Fitting a minibinder to a DUF6950 domain

This site poses a mixed chemical problem. A short strand of leucine and alanine offers nonpolar surface and backbone groups, while the loops around it carry prolines, a phenylalanine and positively charged arginines. A binder has to cover the greasy parts while accommodating the charges beside them. The target is a DUF6950 domain-containing protein from Zavarzinia, and the binder has 93 residues. All structures and binding outcomes here are computed, not measured.

Target sequence: MMLRDYLESCCRRRWEWGSHDCTLFAADWVLAVTGTDPAAGWRGRYGSADECRARLLNAGGLEAVVARAMTAARFSETDAPVTGDVGLVRAPTALDGMGVVSAIRQGDLWVVRGIRRLLAAPFPTARAWRVAA

Starting binder: GLKVKAKGTFADVDVDFDLEMGEDDDDVYGQISNDKIWVQAYLTREGDDNVLEIYAIDSDKNAEKYEFDFTADPDEDVEVEVEWSPDKQTITQ

Predicted complex (target, then binder):
Amino acid sequence: MMLRDYLESCCRRRWEWGSHDCTLFAADWVLAVTGTDPAAGWRGRYGSADECRARLLNAGGLEAVVARAMTAARFSETDAPVTGDVGLVRAPTALDGMGVVSAIRQGDLWVVRGIRRLLAAPFPTARAWRVAA
Amino acid sequence: GLKVKAKGTFADVDVDFDLEMGEDDDDVYGQISNDKIWVQAYLTREGDDNVLEIYAIDSDKNAEKYEFDFTADPDEDVEVEVEWSPDKQTITQ
């Protein structure tokens, strides 16, 4: 699946906790291109912002959750992300302000899933993993 | 149609958008960027409900979102003025 086609399909979806949200947006891309679901333990396991926050807090925070999931799925970290890679970035689409959210790399920009739309901007990179072939 | 004049300041840079939606438009977008800022504005309409979203990033990696929800009769010509900055967020019809 090409990233452009995936992103276009996401533009037509609505935000839905536990199905299509800021975290599962990037995990669904990884699943679509690799066949490996780094969010298998999270998909369908929460249905609200409060449930998501509580589950993340109990698991050590989003960065720890994503890092463990990507390591378990054998994805390598990179400091030079390219189109199709995934990462954690600082963006104003986090639940409570300027937190870290998951993202997909497109060229020199990061794409994140906001409540109403996808956003593509040079959000600051915290961490990134090689997913692109 | 709907006209939105959004005047703001971010990271000491004045950033002003003039966004217009005609009768057949539901969604318009603007972007202003330079070596200090990257700012995007999105105006969307569904019926008489309108949302202006402004996403701003500066060169020090500070990022903010400003959101303005308002109603406007889609069958009338409406002009809205918005001020957005860290210290002031106002909307006037």

The binder meets the target mainly with its fourth, fifth and sixth strands and a connecting loop. Each mutant is made from, and compared with, the reference, meaning the best design so far.

Does the double replacement E67R and D69S reduce the binder's predicted affinity? Yes, it reduces it. E67, on the sixth strand, forms a salt bridge with target R116, whereas R67 finds no lasting partner, and position 69 has none either way. The binder shifts: its D27 and Y29 reach target R116 and R117, while its Y42 and V51 lose their contacts. Removing negative charge and adding positive charge near arginines is a plausible cause, though the two replacements cannot be separated.

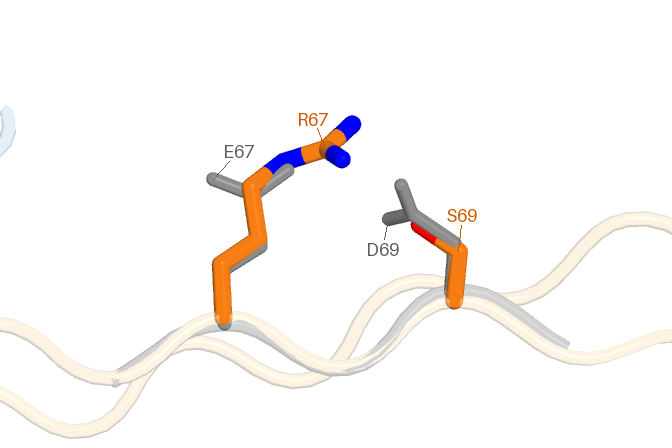
E67R and D69S, with the old binder laid onto the new pose, old side chains gray and new ones orange; target residues, blue in close-ups, are too distant to be drawn. Each close-up shows one of several predicted models, with close polar atoms joined by dashes; only those that persist from model to model count as bonds in the text.

Would E53F together with E67V hurt the binder's modelled grip? Yes, it would weaken it greatly. E53, on the fifth strand, lies against target R116 and pairs with the charges of both R116 and R117, while E67 also pairs with R116. The mutant has no reliably predicted binding arrangement. Nonpolar side chains at both positions probably leave the arginines uncompensated, but the share of each is unknown.

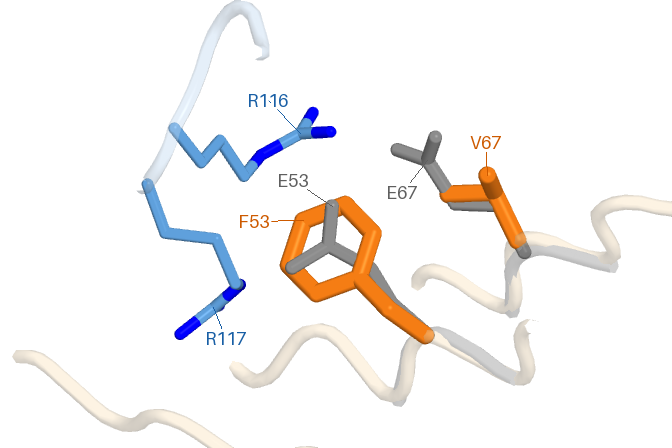
E53F and E67V laid onto the reference pose, with target R116 and R117.

Suppose someone swaps in E53D. Would that be an upgrade for predicted binding? No, a large downgrade. Aspartate keeps the charge but is one carbon shorter, and the salt bridges to target R116 and R117 give way to an uncertain pose. Charge alone is evidently insufficient, and glutamate's reach seems to matter.

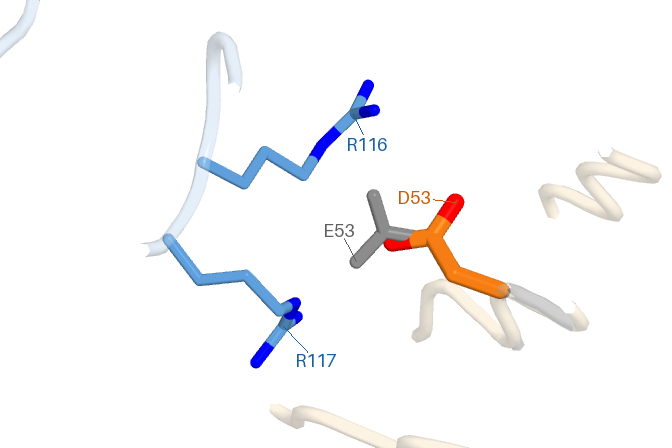
E53D laid onto the reference pose, with target R116 and R117.

What consequence does W38F have for predicted binding? Essentially none. On the fourth strand, W38 rests against target L109, A121 and P122. The smaller phenylalanine ring keeps A121 and P122 but misses L109, which suggests that L109 adds little. The reference keeps W38.

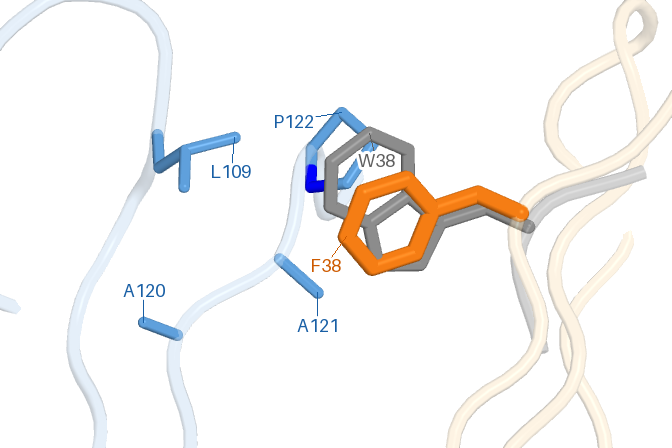
W38F with target L109, A120, A121 and P122.

Does V51I reduce the computed affinity? No, it leaves it about as is. Valine and isoleucine at this fifth-strand position both lean on target R116, whose long side chain offers nonpolar surface as well as charge. The extra carbon finds no new partner, and V51 stays.

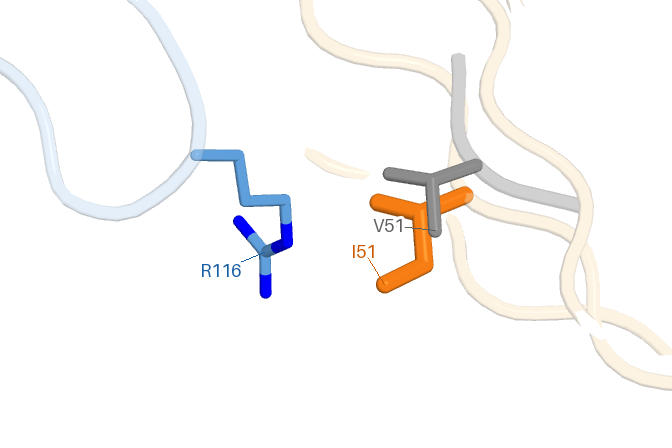
V51I with target R116.

Would the Y42Q mutant hurt the predicted grip? Yes, severely. The ring of Y42, on the fourth strand, lies against target R117 and L119, and with glutamine the binder cannot be placed with confidence. A flat aromatic ring can suit both an arginine and a leucine, and a flexible polar amide is probably a poor substitute.

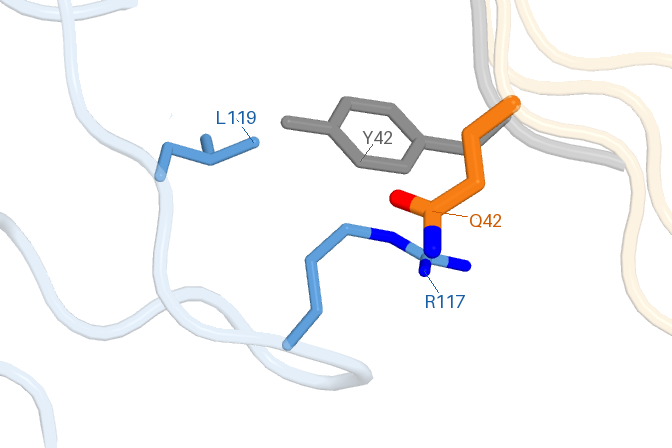
Y42Q laid onto the reference pose, with target R117 and L119.

Suppose Y55F is swapped in. Is that an upgrade for modelled binding? No, more of a wash. Tyrosine and phenylalanine at this fifth-strand position both sit against target P92 and L119. The hydroxyl appears dispensable next to these nonpolar partners, but removing it gains nothing, so the reference is unchanged.

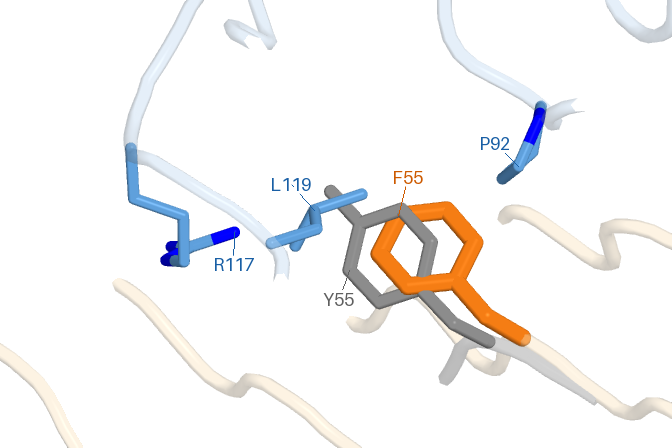
Y55F with target P92, R117 and L119.

What does Q40N do to predicted binding? Binding becomes much weaker. From the fourth strand, Q40 makes a hydrogen bond to the backbone of target A120. Asparagine carries the same amide on a shorter arm, and no dependable pose emerges. The amide may simply fall short of the target.

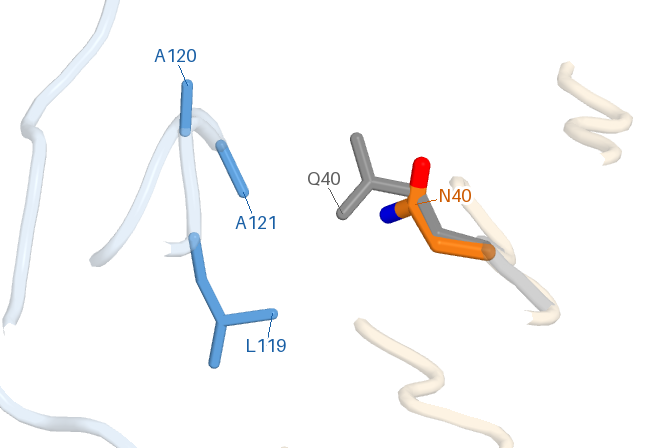
Q40N laid onto the reference pose, with target L119, A120 and A121.

Does Y55E reduce the predicted affinity? Yes, sharply. The tyrosine's contacts with target P92 and L119 are traded for a complex with no settled arrangement. Despite the site's arginines, the immediate partners here are nonpolar, and pulling a carboxylate out of water to face them is likely costly.

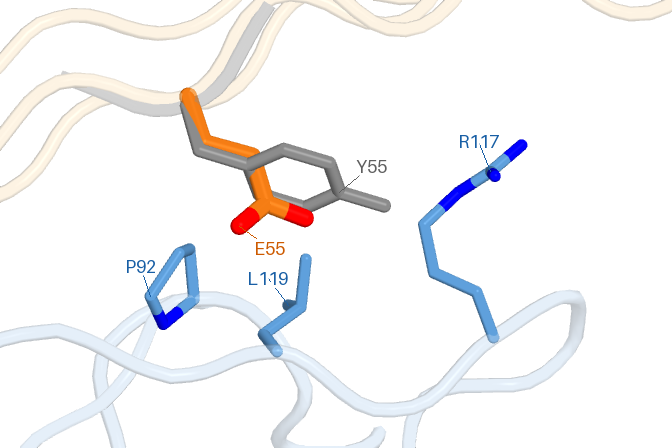
Y55E laid onto the reference pose, with target P92, R117 and L119.

Would the E67D mutant hurt the computed grip? No, binding should hold about steady. The shorter aspartate loses the salt bridge to target R116 and makes no other persistent contact. That bridge therefore looks dispensable, at least while a negative charge remains nearby, in contrast to the same shortening at position 53. The reference keeps E67.

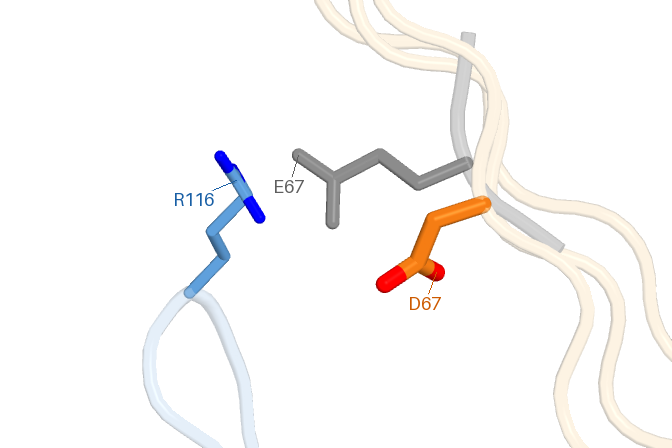
E67D with target R116.

Suppose someone tries I57V. Would predicted binding get an upgrade? No, a downgrade. I57, on the fifth strand, nestles against target P122 and F123, and with valine the binder's placement becomes uncertain. Valine is just one carbon smaller, so the fit against these rings may depend on isoleucine's full length.

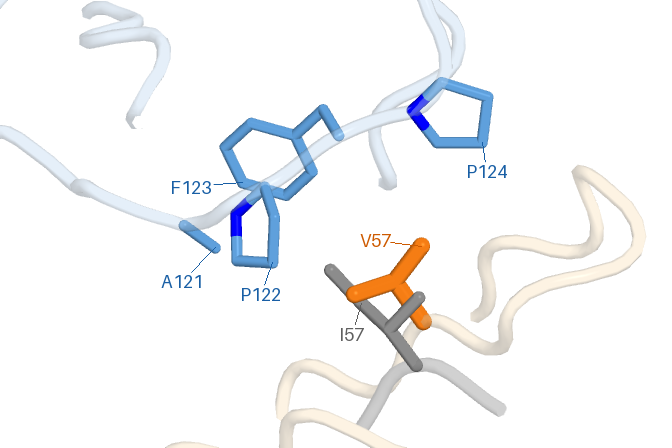
I57V with target A121, P122, F123 and P124.

What consequence does Y42F have for modelled binding? Binding becomes stronger. Phenylalanine keeps the tyrosine's contacts with target R117 and L119, so the contacts alone do not explain the gain. Taken with Y42Q, it suggests that the ring is the useful part and that polar groups are unwelcome here. This mutant becomes the reference.

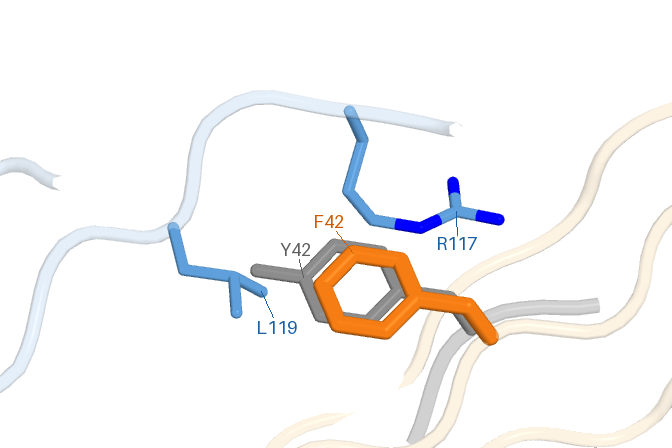
Y42F with target R117 and L119.

Does Y55V reduce the predicted affinity? No, it raises it. Valine keeps the contact with target P92, gives up L119 and picks up F123. A compact nonpolar side chain may fit the surface between P92 and F123 better than a large ring does, and valine also suits a strand. The new reference carries both Y42F and Y55V.

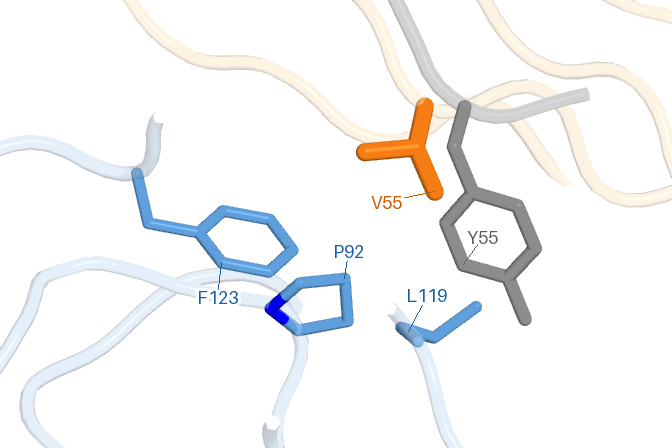
Y55V with target P92, L119 and F123.

Would Q40W combined with E64Y hurt the modelled grip? Yes, it would weaken it greatly. In the reference, Q40 bonds to the backbone of target A120, and E64, on the sixth strand, only grazes target R90 and M98. With both aromatic residues, no trustworthy pose is found. Tryptophan may crowd the target strand, but E64Y could also contribute.

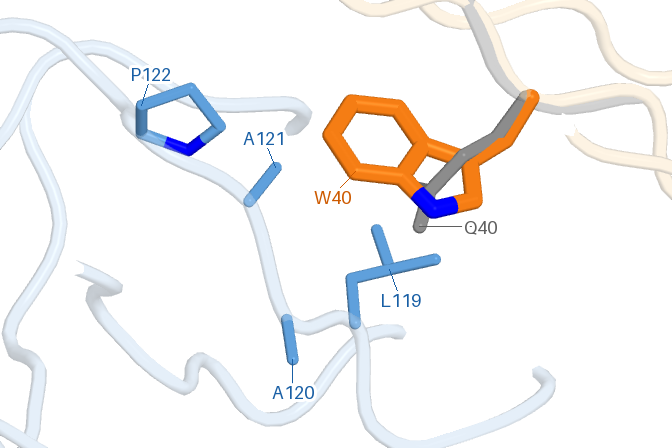
Q40W from the double mutant, laid onto the reference pose, with target L119, A120, A121 and P122.

Suppose N62E is swapped in. Would that be an upgrade in computed binding? No, a downgrade. N62, in the loop between the fifth and sixth strands, has no regular target partner, and glutamate merely brushes target P124. The added charge finds no salt bridge, but so faint a contact does not explain the loss.

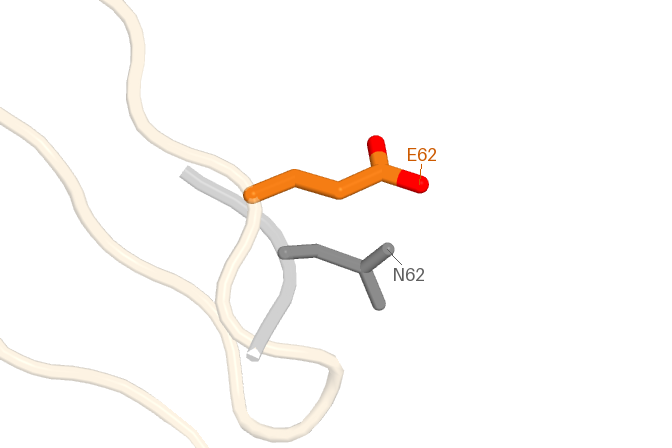
N62E, with no target residue near enough to be drawn.

What does E67W do to predicted binding? Binding becomes much weaker. Tryptophan lies against target R116 in place of the salt bridge. Elsewhere, binder Q40 switches its hydrogen bond from the A120 backbone to target R117, and binder T44 bonds to R116, while W38 loses target L109 and F42 loses L119. Since E67D gives up the bridge harmlessly, the likelier problem is the added bulk or the missing negative charge.

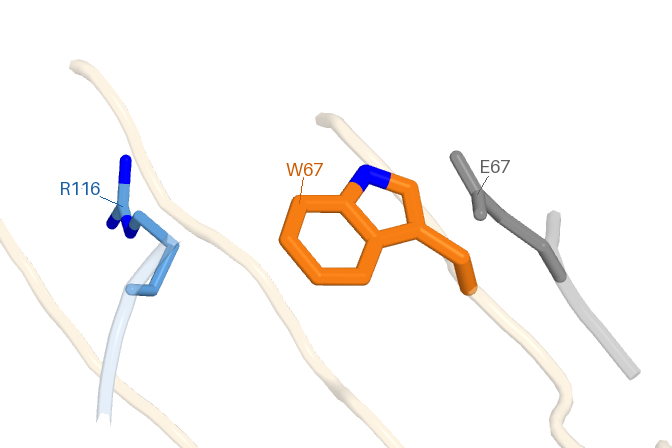
E67W with target R116.

Does the pair V55L and A63P reduce the predicted affinity? No, it raises it. Leucine keeps valine's contacts with target P92 and F123. In the reference, loop residue A63 touches target P124 and bonds to R90 through its backbone. Proline loses that bond but fits against R90, P92, F123 and P124, and may also stiffen the loop. Binder N62 gains a hydrogen bond to R90, and D69 a salt bridge with R116.

The contacts of binder W38 with L109, Q40 with the A120 backbone and F42 with L119 disappear, just as with E67W, so those losses alone cannot decide an outcome. Neither replacement is tested separately, and the credit belongs to the pair, which is carried forward.

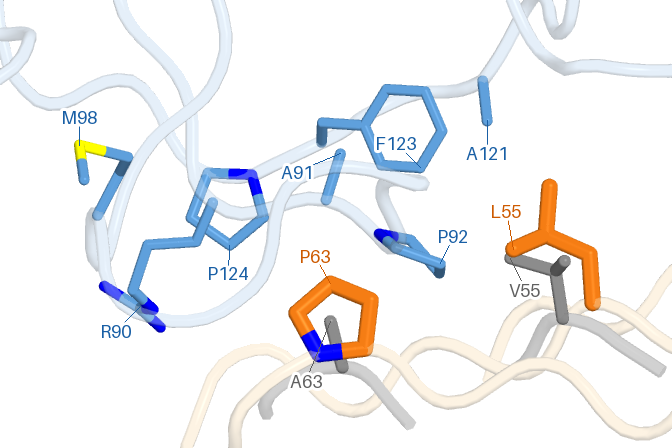
V55L and A63P with target R90, P92, F123 and P124 among the residues drawn.

This last mutant is the best design overall. It differs from the start by Y42F, Y55L and A63P, has a confidently modelled interface, and is predicted to bind far better.

Final binder: GLKVKAKGTFADVDVDFDLEMGEDDDDVYGQISNDKIWVQAFLTREGDDNVLEILAIDSDKNPEKYEFDFTADPDEDVEVEVEWSPDKQTITQ

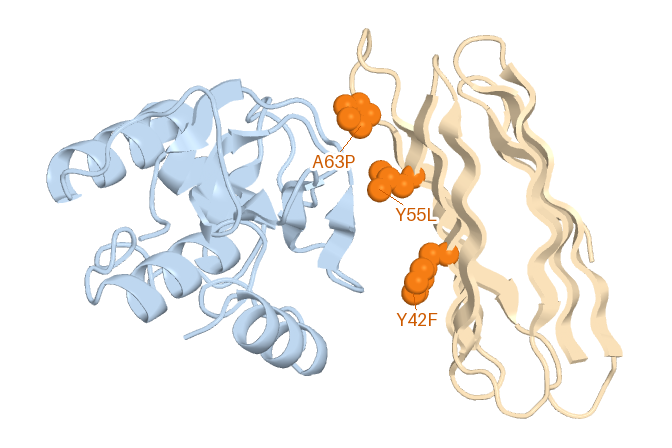
The final complex, with the target pale blue, the binder pale orange and the side chains that differ from the start as orange spheres.

The predictions favor close nonpolar cover for the target's P92 and its stretch from A121 to P124. On the binder, that means an aromatic ring at 38, isoleucine rather than valine at 57, and an aliphatic side chain at 55, either valine or leucine paired with proline at 63. Beside target R116 and R117, they favor phenylalanine at 42, valine or isoleucine at 51, full-length glutamate at 53 and either acidic residue at 67. Glutamine is preferred at 40, where it ends up bonded to R117, and asparagine at 62, where it reaches R90.

The predictions argue against shortening positions 40, 53 or 57, against glutamine at 42, and against glutamate at 55 or 62. They also disfavor tryptophan at 67 and combinations that strip negative charge from around R116. Acidic side chains are best placed beside the arginines, and nonpolar ones against the prolines and phenylalanine.